Engineer: The target is a DUF1428 domain-containing protein from Rhodobacterales.

Target sequence: MYIEAMVAPVKSASKDEYVATSQAMAKLFKQHGALAYCECWGSDVPDGKRTSFPLAVALEKDETCAICFITYPDKATRDSCMEAVMSDPEAEAMFQSLPLDGARMIFGGFETVVSA

Starting nanobody, numbered sequentially: QVQLQESGGGLVQAGGSLRLSCAASGYTFLTYLRGWYRQAPGKEREFVAAIRYSGSTEYADSVKGRFTISRDNAKNTVYLQMNSLKPEDTAVYYCAAALNPFDGFDYWGQGTQVTVSS

Computed backbone of the complex, before any changes:
């Protein structure tokens, strides 16, 4: 199992717009082989001292941390899914309408080493 | 990380053509946005053209109809075809890349000189 994960700051007032666009994104990823697409809204996230989710994305006063997990059977499926989604002209509008700050977004791919 | 290398610059007469190339290496899985900027001596770096992984393009007004950006995703290479060159196109041309669709350009090449003589 392979995971793509991202953390992004989103204006708290834009939650409904973020969720609506994320629902359309989730359908597209699932069509191209994602097993799960989970968009999560920060609920109880400590501010931290040395590091934290807020510090990692330079979270601002009116913003919330959003976390997305996309699960795939393997890395090859993740690679092909990302290629298909990034090639889709209709997905282009979805990317542009997500109310997140991409400059502060962090992301990456992870191998599952423990699953219970 | 992504490393970008430009090629194809040089000296050309006004009205002539050049084709610039930009090859990406290092992290090359997927570069969503690729583009070209230029900087003439004593001027700020300015946008020239961009192309998304999908093939959709954007151009600065000063180059529309004369320049064409294209990409070969299999080779992870981007091209800038420059036609009807003018002396004011003289600059160092930099290629740029962004890995994801939510941010601007994060990675830059070292530049290639284009000189258009009158």

Analyst: Every structure and binding outcome here is a prediction from modeling, not a measurement.

Engineer: I only have budget for candidates that improve binding. Does S54->Y/N100->M/D103->G qualify?

Analyst: It doesn't; predicted binding drops sharply. Originally, S54 in CDR2 hydrogen-bonds to target E92, while N100 and D103 in CDR3 rest against target M105, F107, G102 and A103. The candidate has no reliable placement, so no single swap can be blamed.

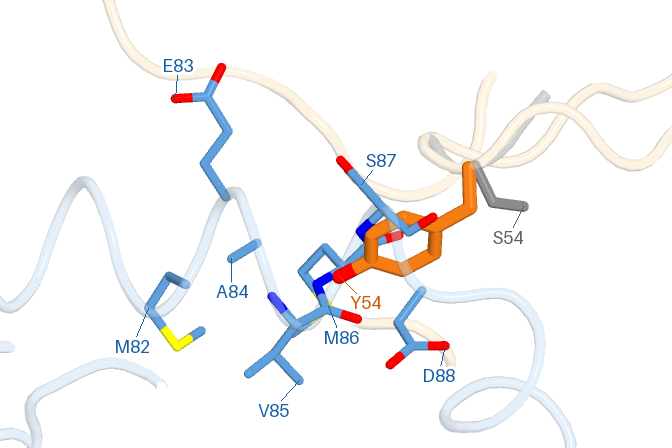
S54->Y laid onto the earlier pose near target M86 and S87, with the old side chain gray, the new orange and target residues blue. Throughout, dashed lines are the polar contacts of just the one model drawn; the text follows the consensus of the predictions, so the two can differ.

Engineer: Does Y32->E/P101->I confer improved recognition of the target?

Analyst: No, predicted recognition is much worse. Y32 in CDR1 and P101 in CDR3 both cover target M86 and F95. The new pose is uncertain, but a charge probably suits that greasy patch poorly, and losing proline may loosen the loop.

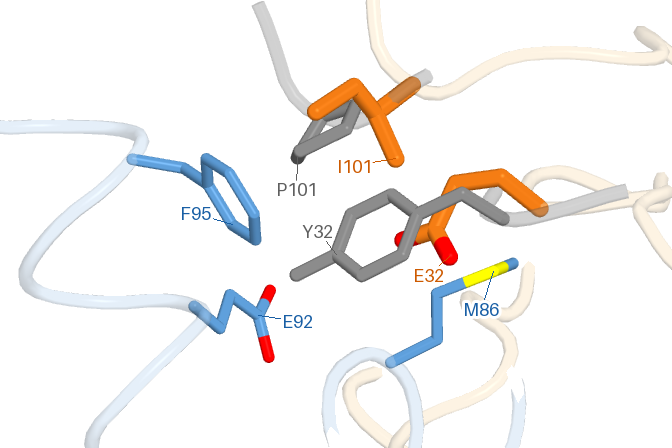
Y32->E and P101->I with target M86, E92 and F95.

Engineer: Briefly: F29->H/Y32->L and binding?

Analyst: Impairs it heavily, by prediction. F29 in CDR1 lies against target R78, D79 and M82, and Y32 against M86 and F95. No dependable pose emerges; leucine may lack the ring's breadth, though histidine could also contribute.

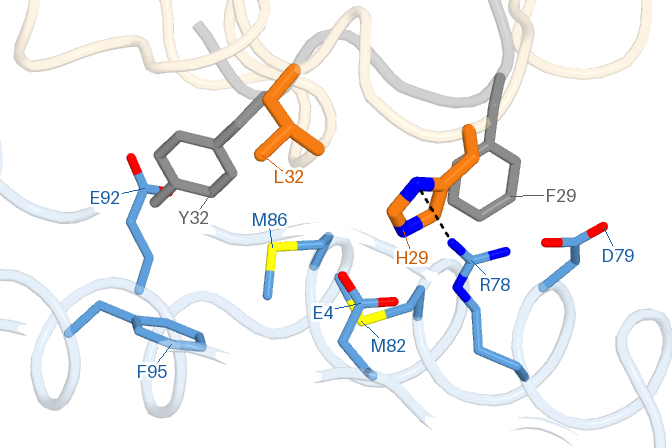
F29->H and Y32->L with target R78, M82, M86 and F95.

Engineer: Is Y53->W/S56->A something I'd regret ordering, binding-wise?

Analyst: Probably; modeled binding gets far worse. In CDR2, Y53 hydrogen-bonds to target E83 and leans on M86, while S56 hydrogen-bonds to E92. Both swaps remove a hydroxyl facing an acid, a plausible cost, though the new arrangement is unresolved.

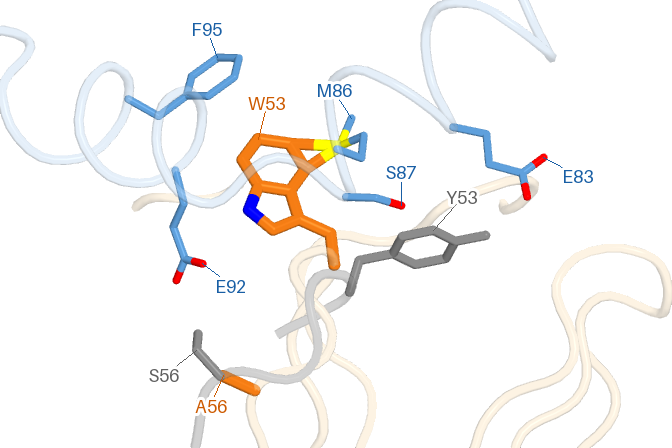
Y53->W and S56->A with target E83, M86 and E92.

Engineer: Does Y32->M/N100->G/P101->T earn a place in my budget?

Analyst: It doesn't; expected binding goes down. The original residues span target M86, F95, M105 and F107. The candidate cannot be placed with confidence, but it gives up an aromatic ring and probably makes CDR3 floppier.

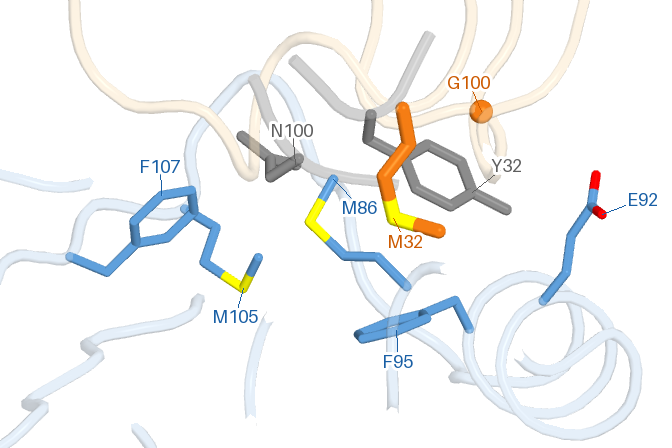
Y32->M and N100->G with target M86, F95, M105 and F107.

Engineer: Does F102->Q/D103->N improve recognition?

Analyst: No, predicted recognition worsens. Binder F102 nestles among target F95, L98, L100 and M105, with a backbone hydrogen bond to G102, and binder D103 touches target G102 and A103. Without a trustworthy pose, I can only infer that glutamine is too polar for that hydrophobic site.

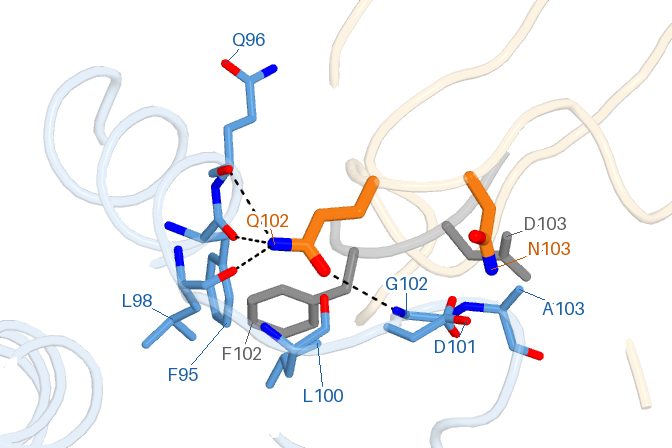
F102->Q and D103->N with target F95, L98, L100, G102 and A103.

Engineer: Briefly: F29->R/Y32->W/N100->M and binding?

Analyst: Improves it in the model, making this the running best. R29 trades phenylalanine's packing for a salt bridge to target E83. W32 keeps M86 and F95 and extends to V85, A91 and E92, while M100 adds target F95 to M105 and F107. The pose shifts, and binder S54 and S56 lose their hydrogen bonds to E92. Broader hydrophobic coverage and the charge pair may outweigh that, but the credit is shared.

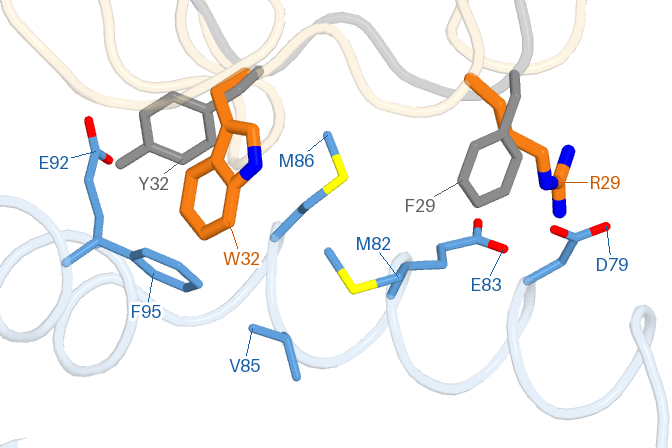
Y32->W and F29->R with target E83, V85, M86, E92 and F95.

Engineer: Would I regret ordering W32->M/R52->H on that background?

Analyst: Probably; predicted binding falls steeply. W32 covers the patch around target M86 and F95, and R52 in CDR2 forms a salt bridge with E92. The candidate finds no convincing pose. Methionine lacks the flat ring, and a shorter, mostly neutral histidine is unlikely to preserve the bridge.

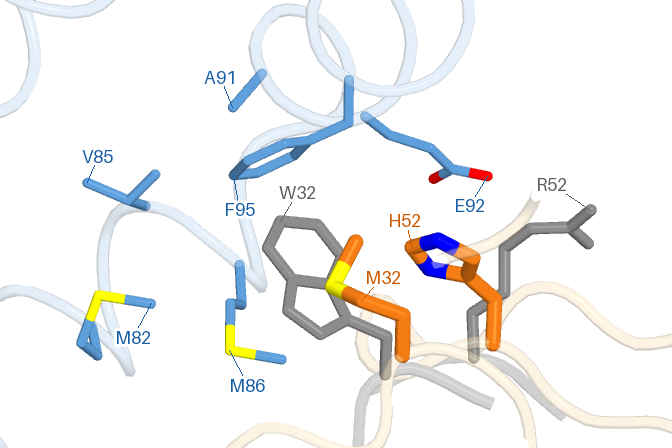
W32->M and R52->H with target V85, M86, E92 and F95.

Engineer: Does R29->F/L30->I/W32->Y qualify for the budget?

Analyst: It doesn't; modeled binding goes down. F29 loses the bridge to target E83 and finds no lasting partner. In the same loop, I30 keeps leucine's contacts with M82 and M86 and adds E83. Y32 hydrogen-bonds to E92 but leaves V85, A91 and F95, apparently a poor exchange.

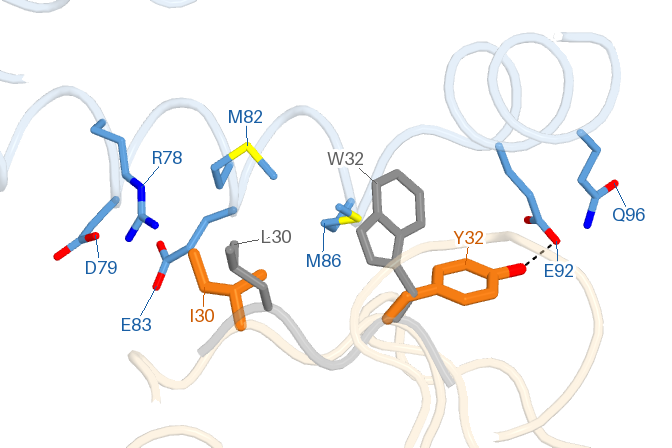
W32->Y and L30->I with target M82, E83, M86 and E92.

Engineer: Does R29->Y/W32->Y/M100->N confer better recognition?

Analyst: No, it is predicted to worsen. Y29 loses the salt bridge, Y32 covers only target M86 and F95, and N100 lets go of F95. Binder S54 regains its bond to E92 and D103 touches target A103 again, seemingly too little to compensate.

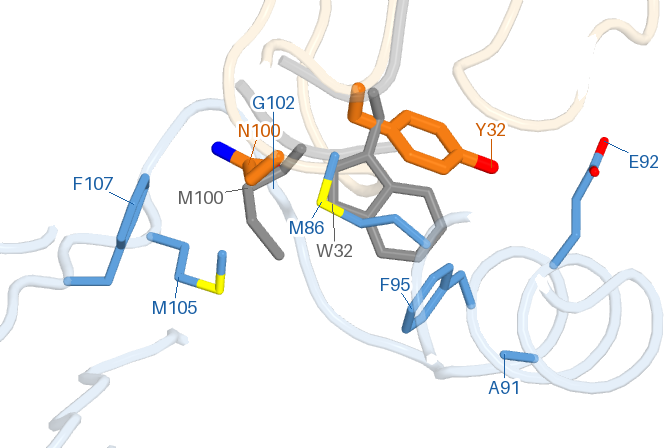
W32->Y and M100->N with target M86, F95, M105 and F107.

Engineer: Briefly: Y27->L/L99->Q/F102->V and binding?

Analyst: Impairs it, as computed. In CDR1, L27 cannot make tyrosine's hydrogen bond to target R78. In CDR3, Q99 only grazes target F107, where leucine sat snugly. V102 keeps target F95, G102 and M105 but loses L100. Any of these losses could matter.

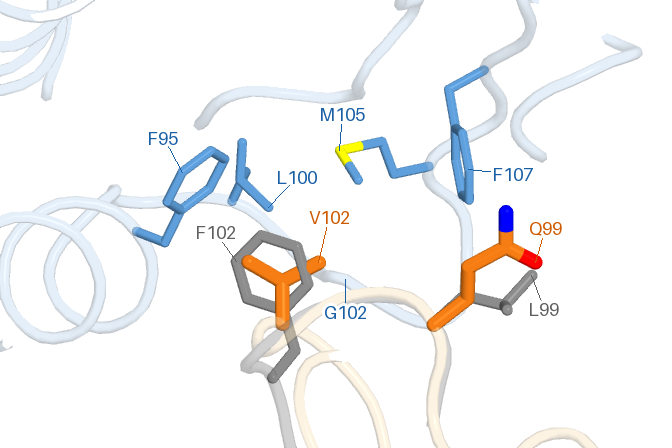
F102->V and L99->Q with target F95, L100, M105 and F107.

Engineer: Is W32->V/Y53->V an order I'd regret?

Analyst: Probably; expected binding is far weaker. Both rings press on target M86, and Y53 also hydrogen-bonds to E83. The resulting pose is unreliable, but valines are probably too short to replace that packing, and their side chains cannot hydrogen-bond.

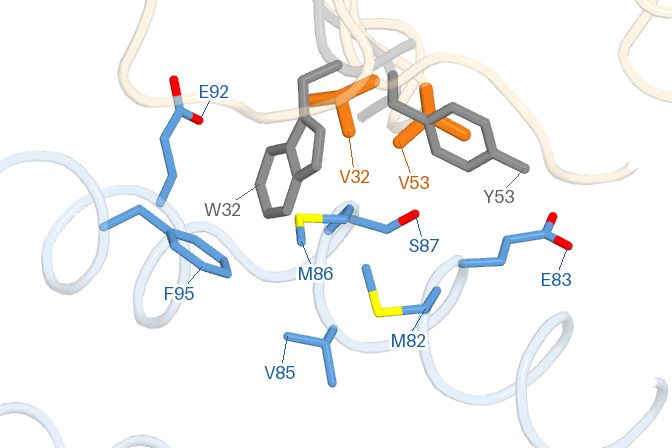
W32->V and Y53->V with target E83, M86 and F95.

Engineer: Does R29->F/L30->S/W32->Y make the budget?

Analyst: It doesn't; predicted binding declines. F29 settles on target R78 and M82 in place of the salt bridge, while the small S30 loses hold of M82 and M86. Y32 bonds to E92 but covers less than tryptophan, and binder Y53 loses its bond to E83.

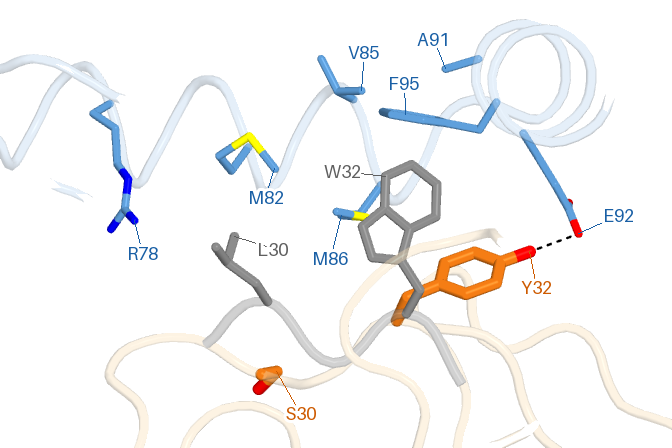
W32->Y and L30->S with target M82, V85, M86, E92 and F95.

Engineer: Does F102->V/D103->G improve recognition of the target?

Analyst: Yes, predicted recognition improves, and this becomes the running best. V102 keeps target G102 and reaches Q96, giving up phenylalanine's contacts with F95, L100 and M105. Binder D103 has no stable partner, and its replacement glycine just brushes target G102 and A103. The contacts don't explain the gain; perhaps glycine lets the loop settle. Both swaps appear in earlier losing candidates, so their company matters.

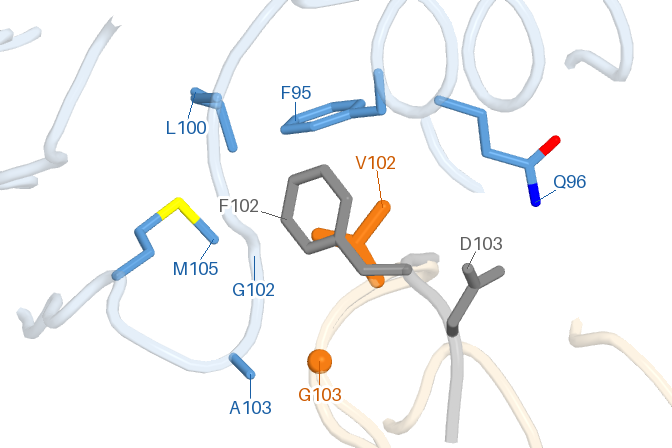
F102->V and D103->G with target F95, Q96, G102 and A103.

Engineer: Briefly: L30->K/S54->Y/S56->R and binding?

Analyst: Improves it greatly in the prediction, giving a new running best. Where S54 touches only target S87, Y54 also lies along P89 and E92 and hydrogen-bonds to E92. K30 keeps M86 but leaves E83, and position 56 has no consistent contact before or after. Tyrosine is the visible gain, though added positive charge may also suit this acidic region. S54->Y is part of the first, losing candidate too, so I can't credit it alone.

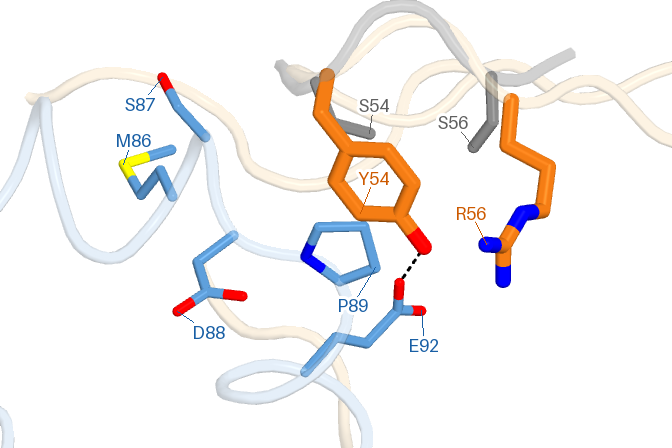
S54->Y and S56->R with target S87, P89 and E92.

Engineer: Would I regret K30->L/M100->N/F105->L?

Analyst: Probably; modeled binding gets much worse. L30 touches target M82 instead of M86, and N100 keeps F107 but loses target F95 and M105. Binder position 105, in CDR3, has no regular contact either way. The pose shifts, and R29, which in the running best now bridges to target E4 and lies by F107 and the like-charged R78, loses all of them. Weaker hydrophobic anchoring may contribute.

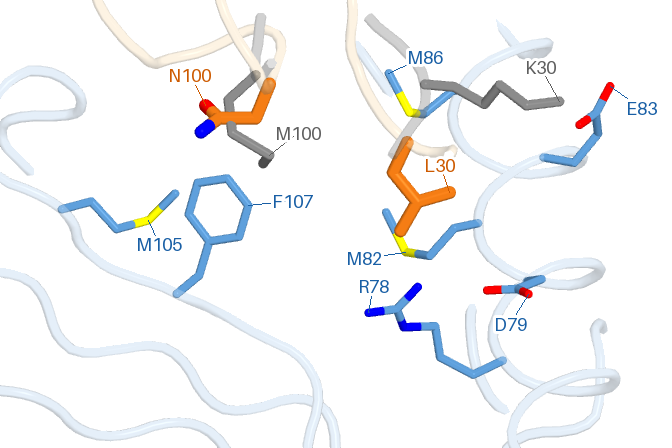
M100->N and K30->L with target M82, M86, M105 and F107.

Engineer: Does Y54->L/L99->I/G103->L qualify for my budget?

Analyst: It doesn't; predicted binding drops a long way. L54 keeps target S87 and P89 but loses E92 and its hydrogen bond. I99 still meets F107, and L103 moves onto target M105 and F107, yet binder W32 loses V85 and V102 loses Q96. The missing hydroxyl and extra bulk in CDR3 are both suspects.

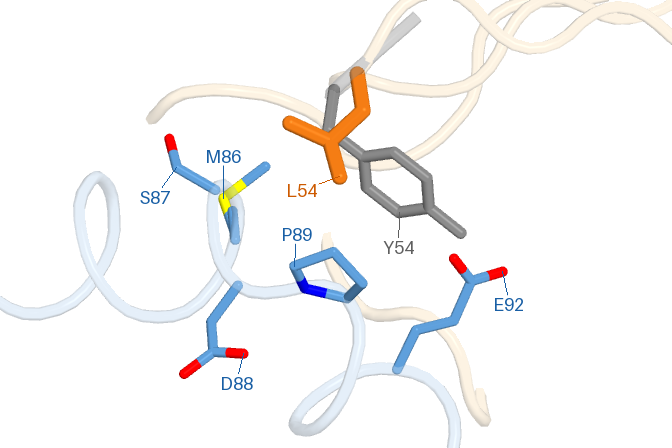
Y54->L with target S87, P89 and E92.

Engineer: Which design is best overall?

Analyst: The one carrying F29->R/L30->K/Y32->W/S54->Y/S56->R/N100->M/F102->V/D103->G. It is predicted to bind far better than the start, with a confidently modeled interface.

Final sequence: QVQLQESGGGLVQAGGSLRLSCAASGYTRKTWLRGWYRQAPGKEREFVAAIRYYGRTEYADSVKGRFTISRDNAKNTVYLQMNSLKPEDTAVYYCAAALMPVGGFDYWGQGTQVTVSS

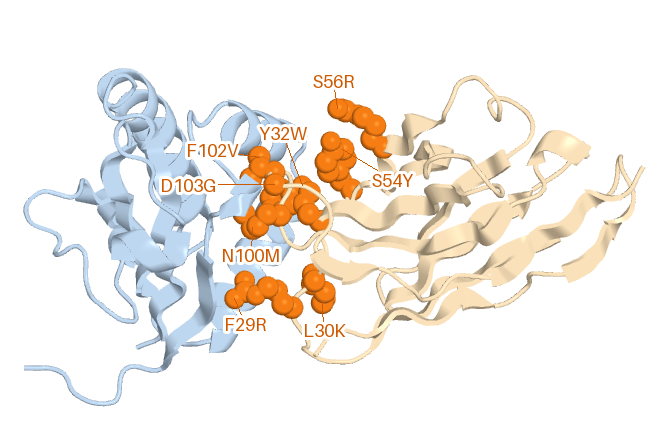
The whole final complex, with the target pale blue, the binder pale orange and side chains that differ from the start as orange spheres.

Engineer: What does this target want from a binder?

Analyst: The predictions favor broad hydrophobic coverage with polar partners around it, though every swap comes in a group, so individual preferences are inferred. Binder W32 spreads a large ring over target V85, M86 and F95. In CDR3, nonpolar L99, M100, P101 and V102 cover target F95, M105 and F107, and the P101 backbone hydrogen-bonds to Q96. A small residue seems to suit binder position 103.

For the target's acids, the predictions favor tyrosines that both pack and hydrogen-bond, Y53 at E83 and Y54 at E92, along with arginine salt bridges, R52 to E92 and R29 to E4. The R29 partner varies with the pose, so that pairing is less certain. Binder K30 adds contact with M86, while R56 has no clear direct role.

They disfavor shrinking or charging binder position 32, putting polar side chains on the hydrophobic face of CDR3, replacing P101, and removing the hydroxyls or positive charges that meet the target's acids.